The surface this nanobody covers on its target, a bacterial plasmid stabilization protein, is largely helical: a small hydrophobic patch of alanine, valine and isoleucine, bordered by basic side chains and an aspartate. All structures and outcomes here are computed rather than measured, with effects on binding judged from predicted models of the complex.

Target sequence: MGLAELELHPEAVAEAKATREWYAERSPRAAARFVIELDGALGRIREFPDLWPSYLHGTRRCLLHHFPYQIVYRQLDDVIQVVAVAHCRRRPGYWRHR

Starting nanobody: QLQLVESGGGLVQPGGSLRLSCEASGFISSGDLTYWYRQAPGKQRELVAFISPRGLFDYADSVKGRFTISRDNAKNTVYLQMNSLRPEDTAIYYCAKIQLRGSDDLEYWGKGTPVTVSS

The predicted pose of the binder on its target:
Amino acid sequence: MGLAELELHPEAVAEAKATREWYAERSPRAAARFVIELDGALGRIREFPDLWPSYLHGTRRCLLHHFPYQIVYRQLDDVIQVVAVAHCRRRPGYWRHR
Amino acid sequence: QLQLVESGGGLVQPGGSLRLSCEASGFISSGDLTYWYRQAPGKQRELVAFISPRGLFDYADSVKGRFTISRDNAKNTVYLQMNSLRPEDTAIYYCAKIQLRGSDDLEYWGKGTPVTVSS
Repeated sequence: MGLAELELHPEAVAEAKATREWYAERSPRAAARFVIELDGALGRIREFPDLWPSYLHGTRRCLLHHFPYQIVYRQLDDVIQVVAVAHCRRRPGYWRHR
Repeated sequence: QLQLVESGGGLVQPGGSLRLSCEASGFISSGDLTYWYRQAPGKQRELVAFISPRGLFDYADSVKGRFTISRDNAKNTVYLQMNSLRPEDTAIYYCAKIQLRGSDDLEYWGKGTPVTVSS
């Protein structure tokens, strides 16, 4: 899973793919909604990278509205790197070594 | 109503390439997800690739690195470029679009375009 102008850490890509697949096994509609909401959030992060609240370890986070997931990202020079697509119940900062 | 027409299928030798097109007409929503599915004889339909309105995409592991999904919004068309084709890619390829409408999602399917990879 990729977005051409924003860099996703390989483990964040794996998390997004696994999450979509998890929803697809239960509800194709929920899987489609997850993809649409993720797509919109990544677009807003790319456009407004400083808008979202500061988070752990020099990152920021964007909470999805209808899913218990958060996008954790950081700015590296002129690149925005998404380090995690994390379920909100996961241990905070588990992605810190990415 | 939304209608989808696939084209570009055919007979090709192993190692060959084809480009499938999915042209949409009628009422087109800016929030549509577009999928390519395929179904081989005697097998379940499987997801091949999808592309979101802002260009988020992914591929089935079996086609990653060989297939590329893309779109031309001016023509309301989504493409599937299939390179390095193998006999196991033989299937009917379907284009689908899902429009999220709150309580009633609308799902549109094309009639499919057959692809045969054989020597």

Residues are numbered sequentially along each chain, not by an antibody scheme. In the starting model, the binder's CDR1 loop rests on target Ala32, Val35 and Ile36. CDR2 gathers around target Asp39 and reaches Lys17, Arg20 and the target's N-terminus, while CDR3 lies along the stretch from Arg29 to Ile36. Each mutant is made from the best design so far and compared with it.

The Leu100→Glu mutant is evaluated, and the predicted verdict is detrimental. In CDR3, leucine lies against target Arg33 and Ile36, whereas with glutamate the binder cannot be placed reliably. An acid might seem a good partner for the arginine, but the cost of putting a charge beside the isoleucine probably outweighs any attraction. Leu100 stays.

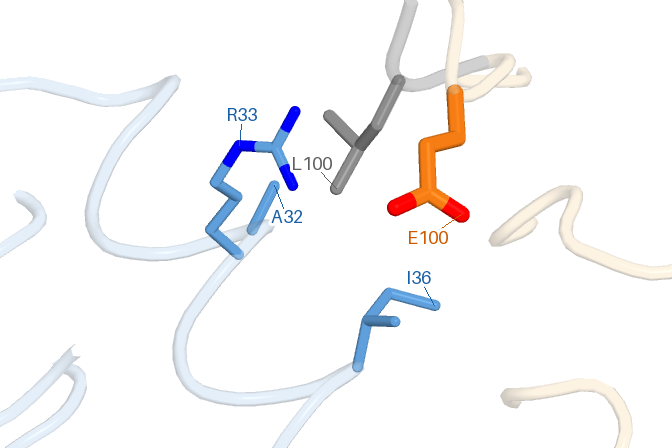
Leu100→Glu overlaid on the earlier design's pose, with the old side chain in gray, the new one in orange and target Ala32, Arg33 and Ile36 in blue. In every panel, a dashed line is a polar contact in that particular model; a bond that most other predictions lack is treated as absent in the text.

Were the binder to take on Arg54→Gly, the expected result would be essentially no change in binding. This CDR2 arginine leans on target Asp39, forms a salt bridge with it and hydrogen bonds to it through the backbone. Glycine keeps only the backbone bond, which suggests that the side chain adds little overall. The replacement is not carried forward.

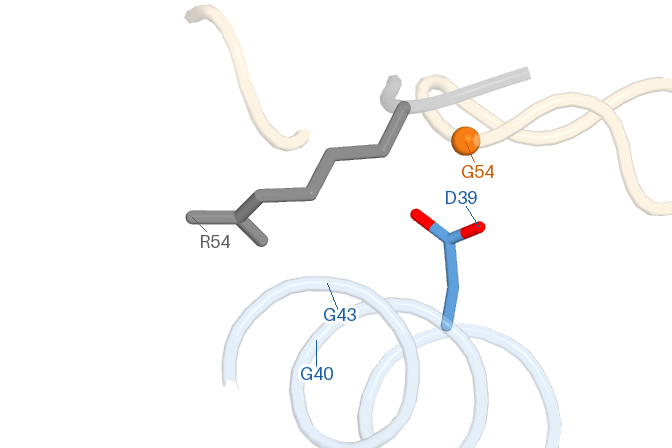
Arg54→Gly beside target Asp39, Gly40 and Gly43.

For Leu56→His, the prediction is sharply reduced binding. The CDR2 leucine nestles against target Met1, Leu38 and Asp39, and its backbone hydrogen bonds to Asp39. Histidine yields no trustworthy model of the complex, plausibly because a flat, polar ring is a poor substitute for an aliphatic side chain among these neighbours. Leucine is kept.

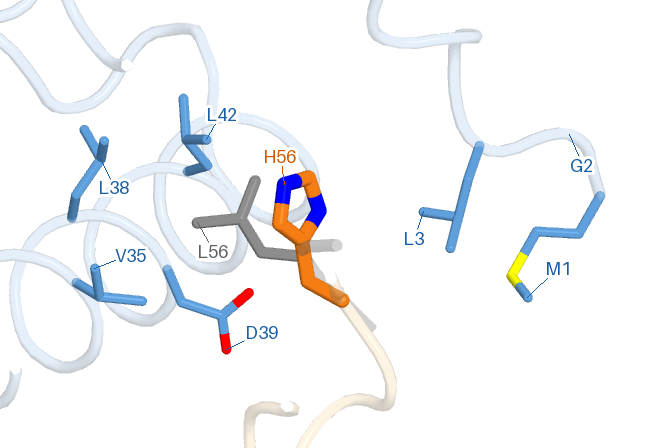
Leu56→His among target residues including Met1, Leu38, Asp39 and Leu42.

Predicted binding with Phe50→Leu improves. The CDR2 phenylalanine touches target Arg20 and Val35, while leucine retains only Arg20. Losing a contact does not explain the gain, although a smaller side chain may let the neighbouring residues settle more comfortably. This mutant becomes the best design so far.

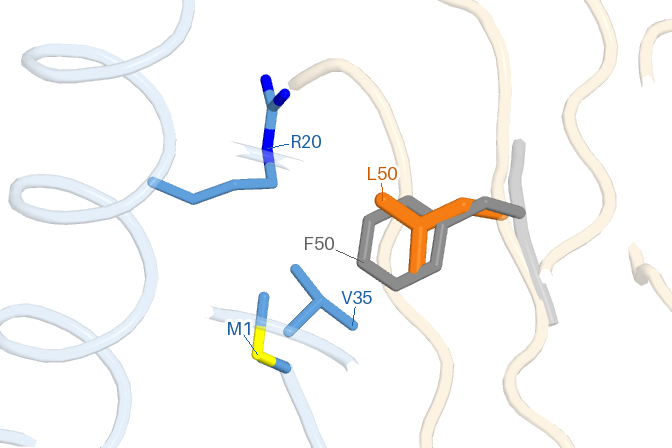
Phe50→Leu with target Met1, Arg20 and Val35.

The computed verdict on Pro53→Tyr is beneficial. Proline in CDR2 sits against target Ile36, whereas tyrosine only grazes Asp39. Elsewhere, target Lys17 loses a hydrogen bond to the backbone of binder Tyr59 and a salt bridge to binder Asp61, and binder Asp58 comes near the like charge of target Glu21. None of this accounts for the improvement; perhaps removing proline's backbone constraint relaxes the loop. Tyr53 is carried forward with Leu50.

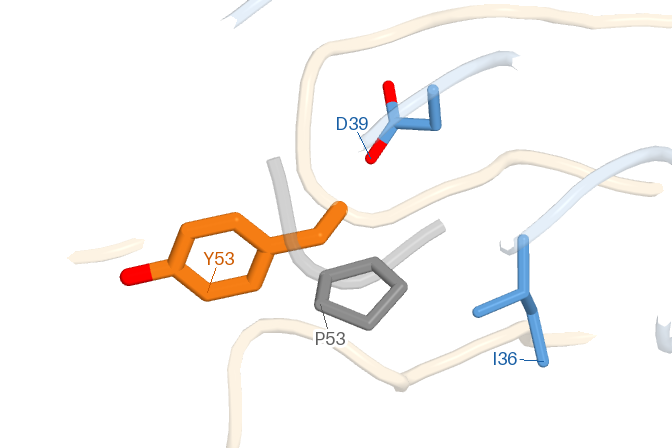
Pro53→Tyr with target Ile36 and Asp39.

Adopting Leu33→Thr would bring a large predicted loss of binding. This CDR1 leucine covers the hydrophobic patch of target Ala32, Val35 and Ile36, and with threonine no dependable binding arrangement emerges. Threonine is shorter and carries a hydroxyl, so it probably matches neither the shape nor the chemistry of the patch. Leu33 remains.

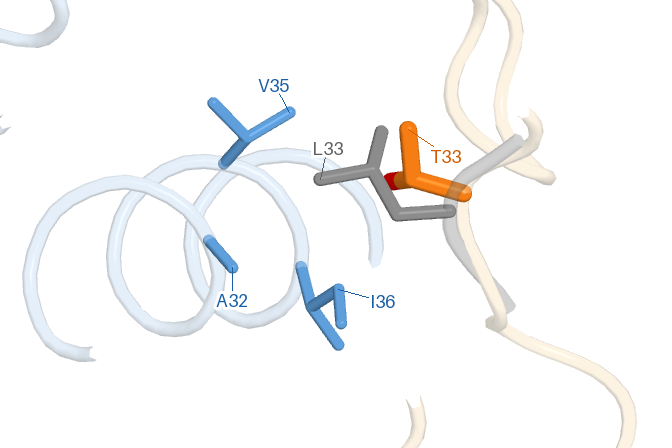
Leu33→Thr overlaid on the earlier design's pose, with target Ala32, Val35 and Ile36.

Turning to Gly102→Ser, the predicted call is that it does little to binding. In the best design so far, the backbone of this CDR3 glycine hydrogen bonds to target Arg33. Serine makes no lasting contact, and the backbone bond from binder Ser103 to target Arg29 also disappears. These bonds appear dispensable, but with nothing gained, glycine stays.

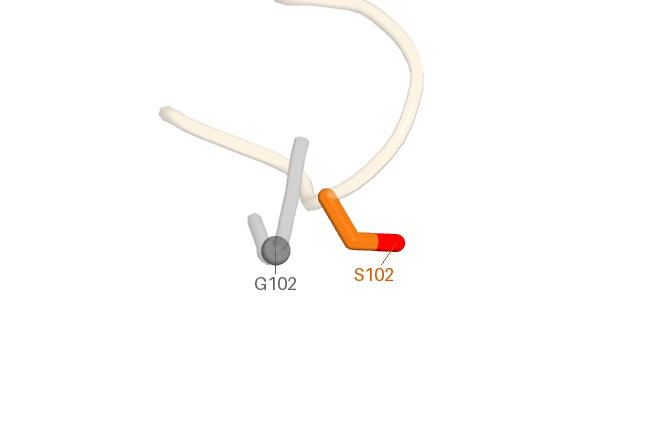
Gly102→Ser, with no target residue near enough to be drawn.

Modelled binding with Ser52→Tyr worsens greatly. The small CDR2 serine tucks against target Asp39 and hydrogen bonds to it, while the tyrosine mutant has no convincing placement on the target. Tyrosine also offers a hydroxyl, but at the far end of a bulky ring, so it likely overshoots the aspartate and crowds the interface. Serine is retained.

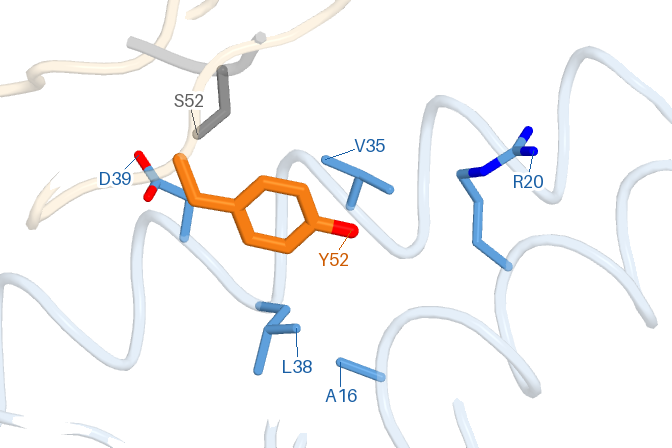
Ser52→Tyr with target Ala16, Arg20, Val35, Leu38 and Asp39.

The Asp58→Trp mutant is assessed as inconsequential for predicted binding. The CDR2 aspartate rests on target Lys17 and forms salt bridges with Lys17 and Arg20, but it also lies near the negative Glu21. Tryptophan instead lies against Lys17, Arg20 and Val35. Added nonpolar contact and relief from repulsion may roughly repay the lost salt bridges. The design keeps Asp58.

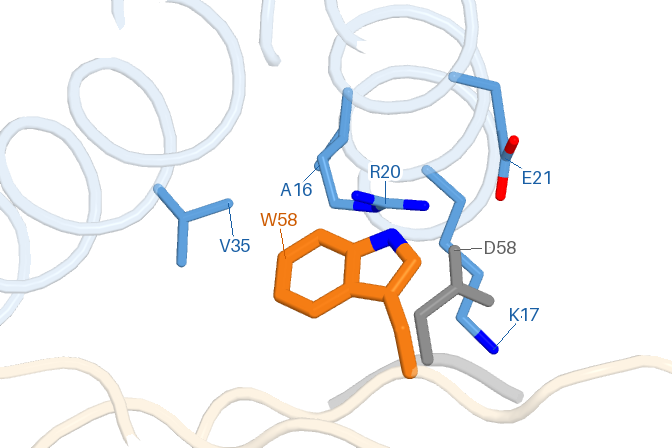
Asp58→Trp with target Ala16, Lys17, Arg20, Glu21 and Val35.

If the binder took on Gly102→Trp, binding would be expected to stay about the same. As with serine, the backbone bonds from binder Gly102 to target Arg33 and from binder Ser103 to target Arg29 are lost, and the new residue finds no stable partner. Tolerance of both a small and a very large side chain suggests that this position faces solvent. Glycine again stays.

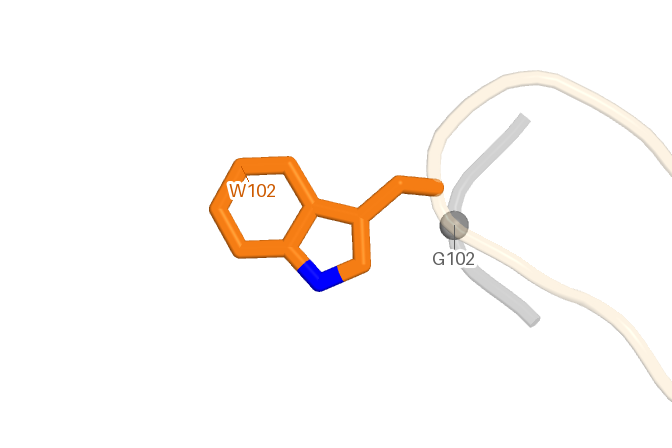
Gly102→Trp, with no target residue close enough to show.

The prediction for Ser30→Arg is no appreciable effect on binding. Serine at this CDR1 position only brushes target Asp39, and arginine does no more. An opposite charge generally helps most when it is held near its partner, and no salt bridge forms here. The replacement is set aside.

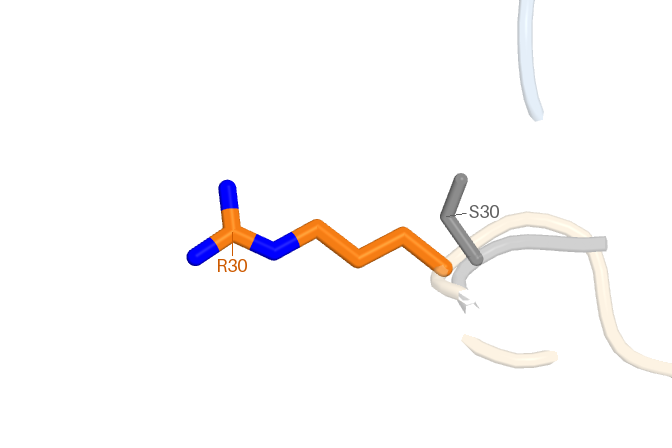
Ser30→Arg, with no target residue within drawing range.

Computed binding with Asp105→Pro holds. The CDR3 aspartate lies against target Arg29 and forms salt bridges with Arg29 and Arg33. Proline still touches Arg29 but gives up the charge pairing, and binder Leu100 loses contact with target Arg33. Salt bridges at an interface's edge compete with water, which may be why these seem expendable. Asp105 is left in place.

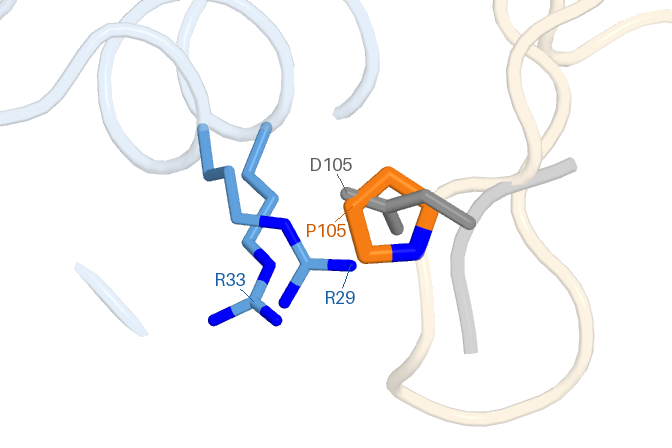
Asp105→Pro with target Arg29 and Arg33.

For the Leu33→Trp mutant, the predicted verdict is strongly detrimental. Where leucine fits against target Ala32, Val35 and Ile36, tryptophan leaves the binder without a credible docked position. Its ring system is largely hydrophobic but probably too big. Taken with the threonine result, this suggests that the patch selects for size and shape as well as nonpolar character. Leucine stays.

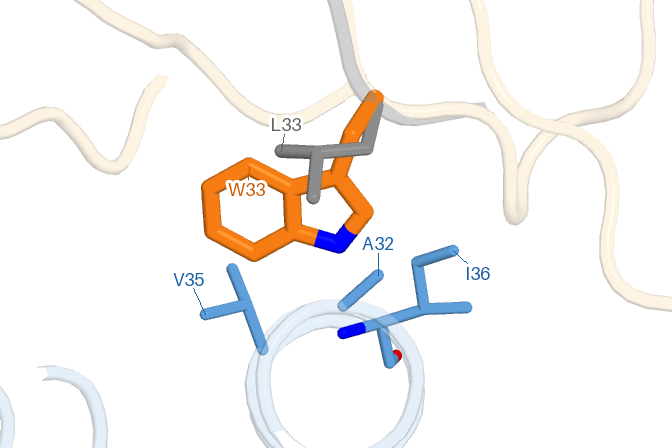
Leu33→Trp overlaid on the earlier design's pose, with target Ala32, Val35 and Ile36.

Were the binder to carry Ser103→Tyr, the modelled result would be little change in binding. The CDR3 serine hydrogen bonds through its backbone to target Arg29, whereas tyrosine has no persistent contact with the target. As at position 102, this part of the loop seems to contribute little. Tyrosine is not adopted.

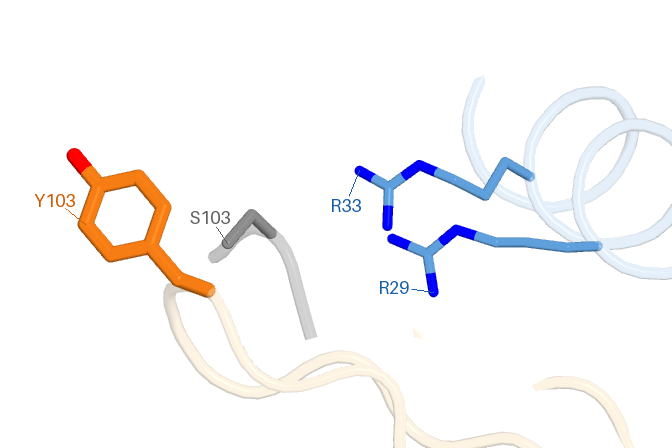
Ser103→Tyr with target Arg29 and Arg33.

Looking at Gly31→Arg, the predicted call is enhanced binding. Glycine in CDR1 scarcely reaches target Ile36, while arginine lies against it. The new side chain also comes near the like charge of target Arg33, and binder Arg54 loses a contact with target Gly43. Arginine's long hydrocarbon stem may cover enough of the isoleucine to outweigh these costs. Arg31 joins Leu50 and Tyr53 in the best design so far.

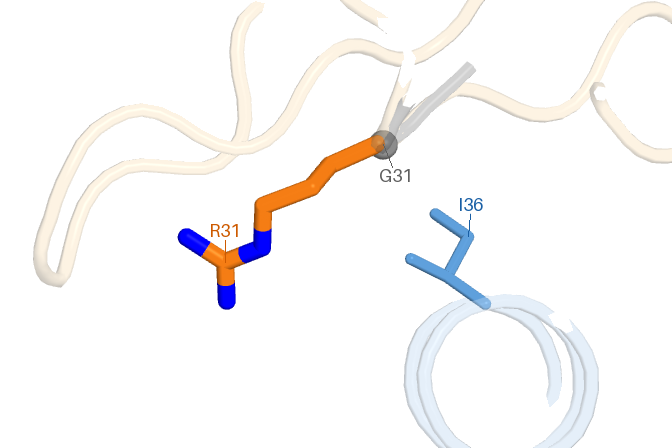
Gly31→Arg with target Ile36.

Predicted binding with Leu100→Val holds steady. Leucine contacts target Arg33 and Ile36, the shorter valine reaches only Arg33, and binder Gly102 gains a backbone hydrogen bond to that arginine. Set beside the glutamate mutant, this suggests that staying nonpolar matters more here than reaching the isoleucine. Leu100 is kept.

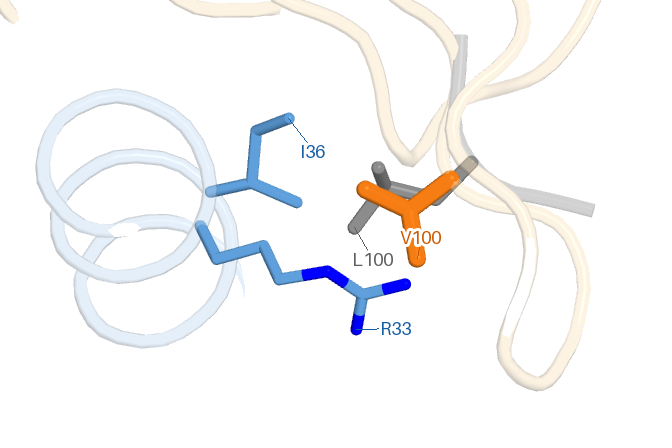
Leu100→Val with target Arg33 and Ile36.

The best design overall carries Gly31→Arg + Phe50→Leu + Pro53→Tyr. It ranks far above the starting nanobody in predicted binding, and its interface is modelled with confidence.

Its sequence: QLQLVESGGGLVQPGGSLRLSCEASGFISSRDLTYWYRQAPGKQRELVALISYRGLFDYADSVKGRFTISRDNAKNTVYLQMNSLRPEDTAIYYCAKIQLRGSDDLEYWGKGTPVTVSS

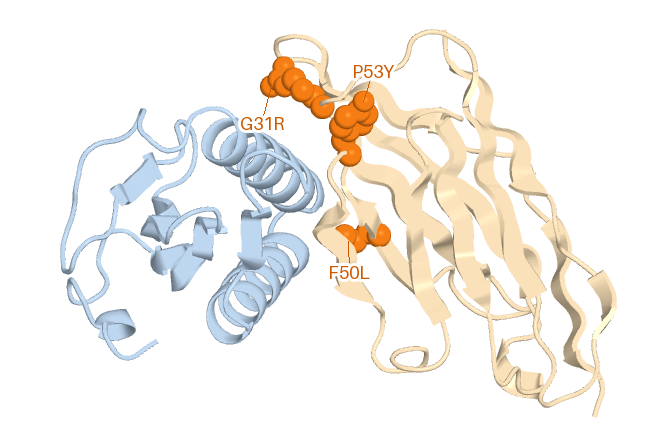
The whole final complex, with the target in pale blue, the binder in pale orange and the side chains that differ from the start as orange spheres.

The predictions favor a binder anchored on the target's hydrophobic patch and on neighbouring Asp39. Binder position 33 does best with a medium-sized aliphatic side chain, leucine, over target Ala32, Val35 and Ile36. Position 52 suits a small hydrogen bond donor facing Asp39, and position 56 suits leucine, which in the final model meets target Leu38, Asp39 and Leu42. Position 100 accepts either leucine or valine beside target Arg33.

Around these anchors, the models prefer arginine to glycine at binder position 31, where it reaches target Ile36. They also prefer leucine to phenylalanine at 50 and tyrosine to proline at 53, for reasons the contacts leave unclear. Binder positions 30, 54, 58, 102, 103 and 105 tolerate the replacements tried, one at a time, even where salt bridges are lost. What the predictions advise against is a short polar or very bulky residue at 33, a large ring at 52, a polar ring at 56 and a negative charge at 100.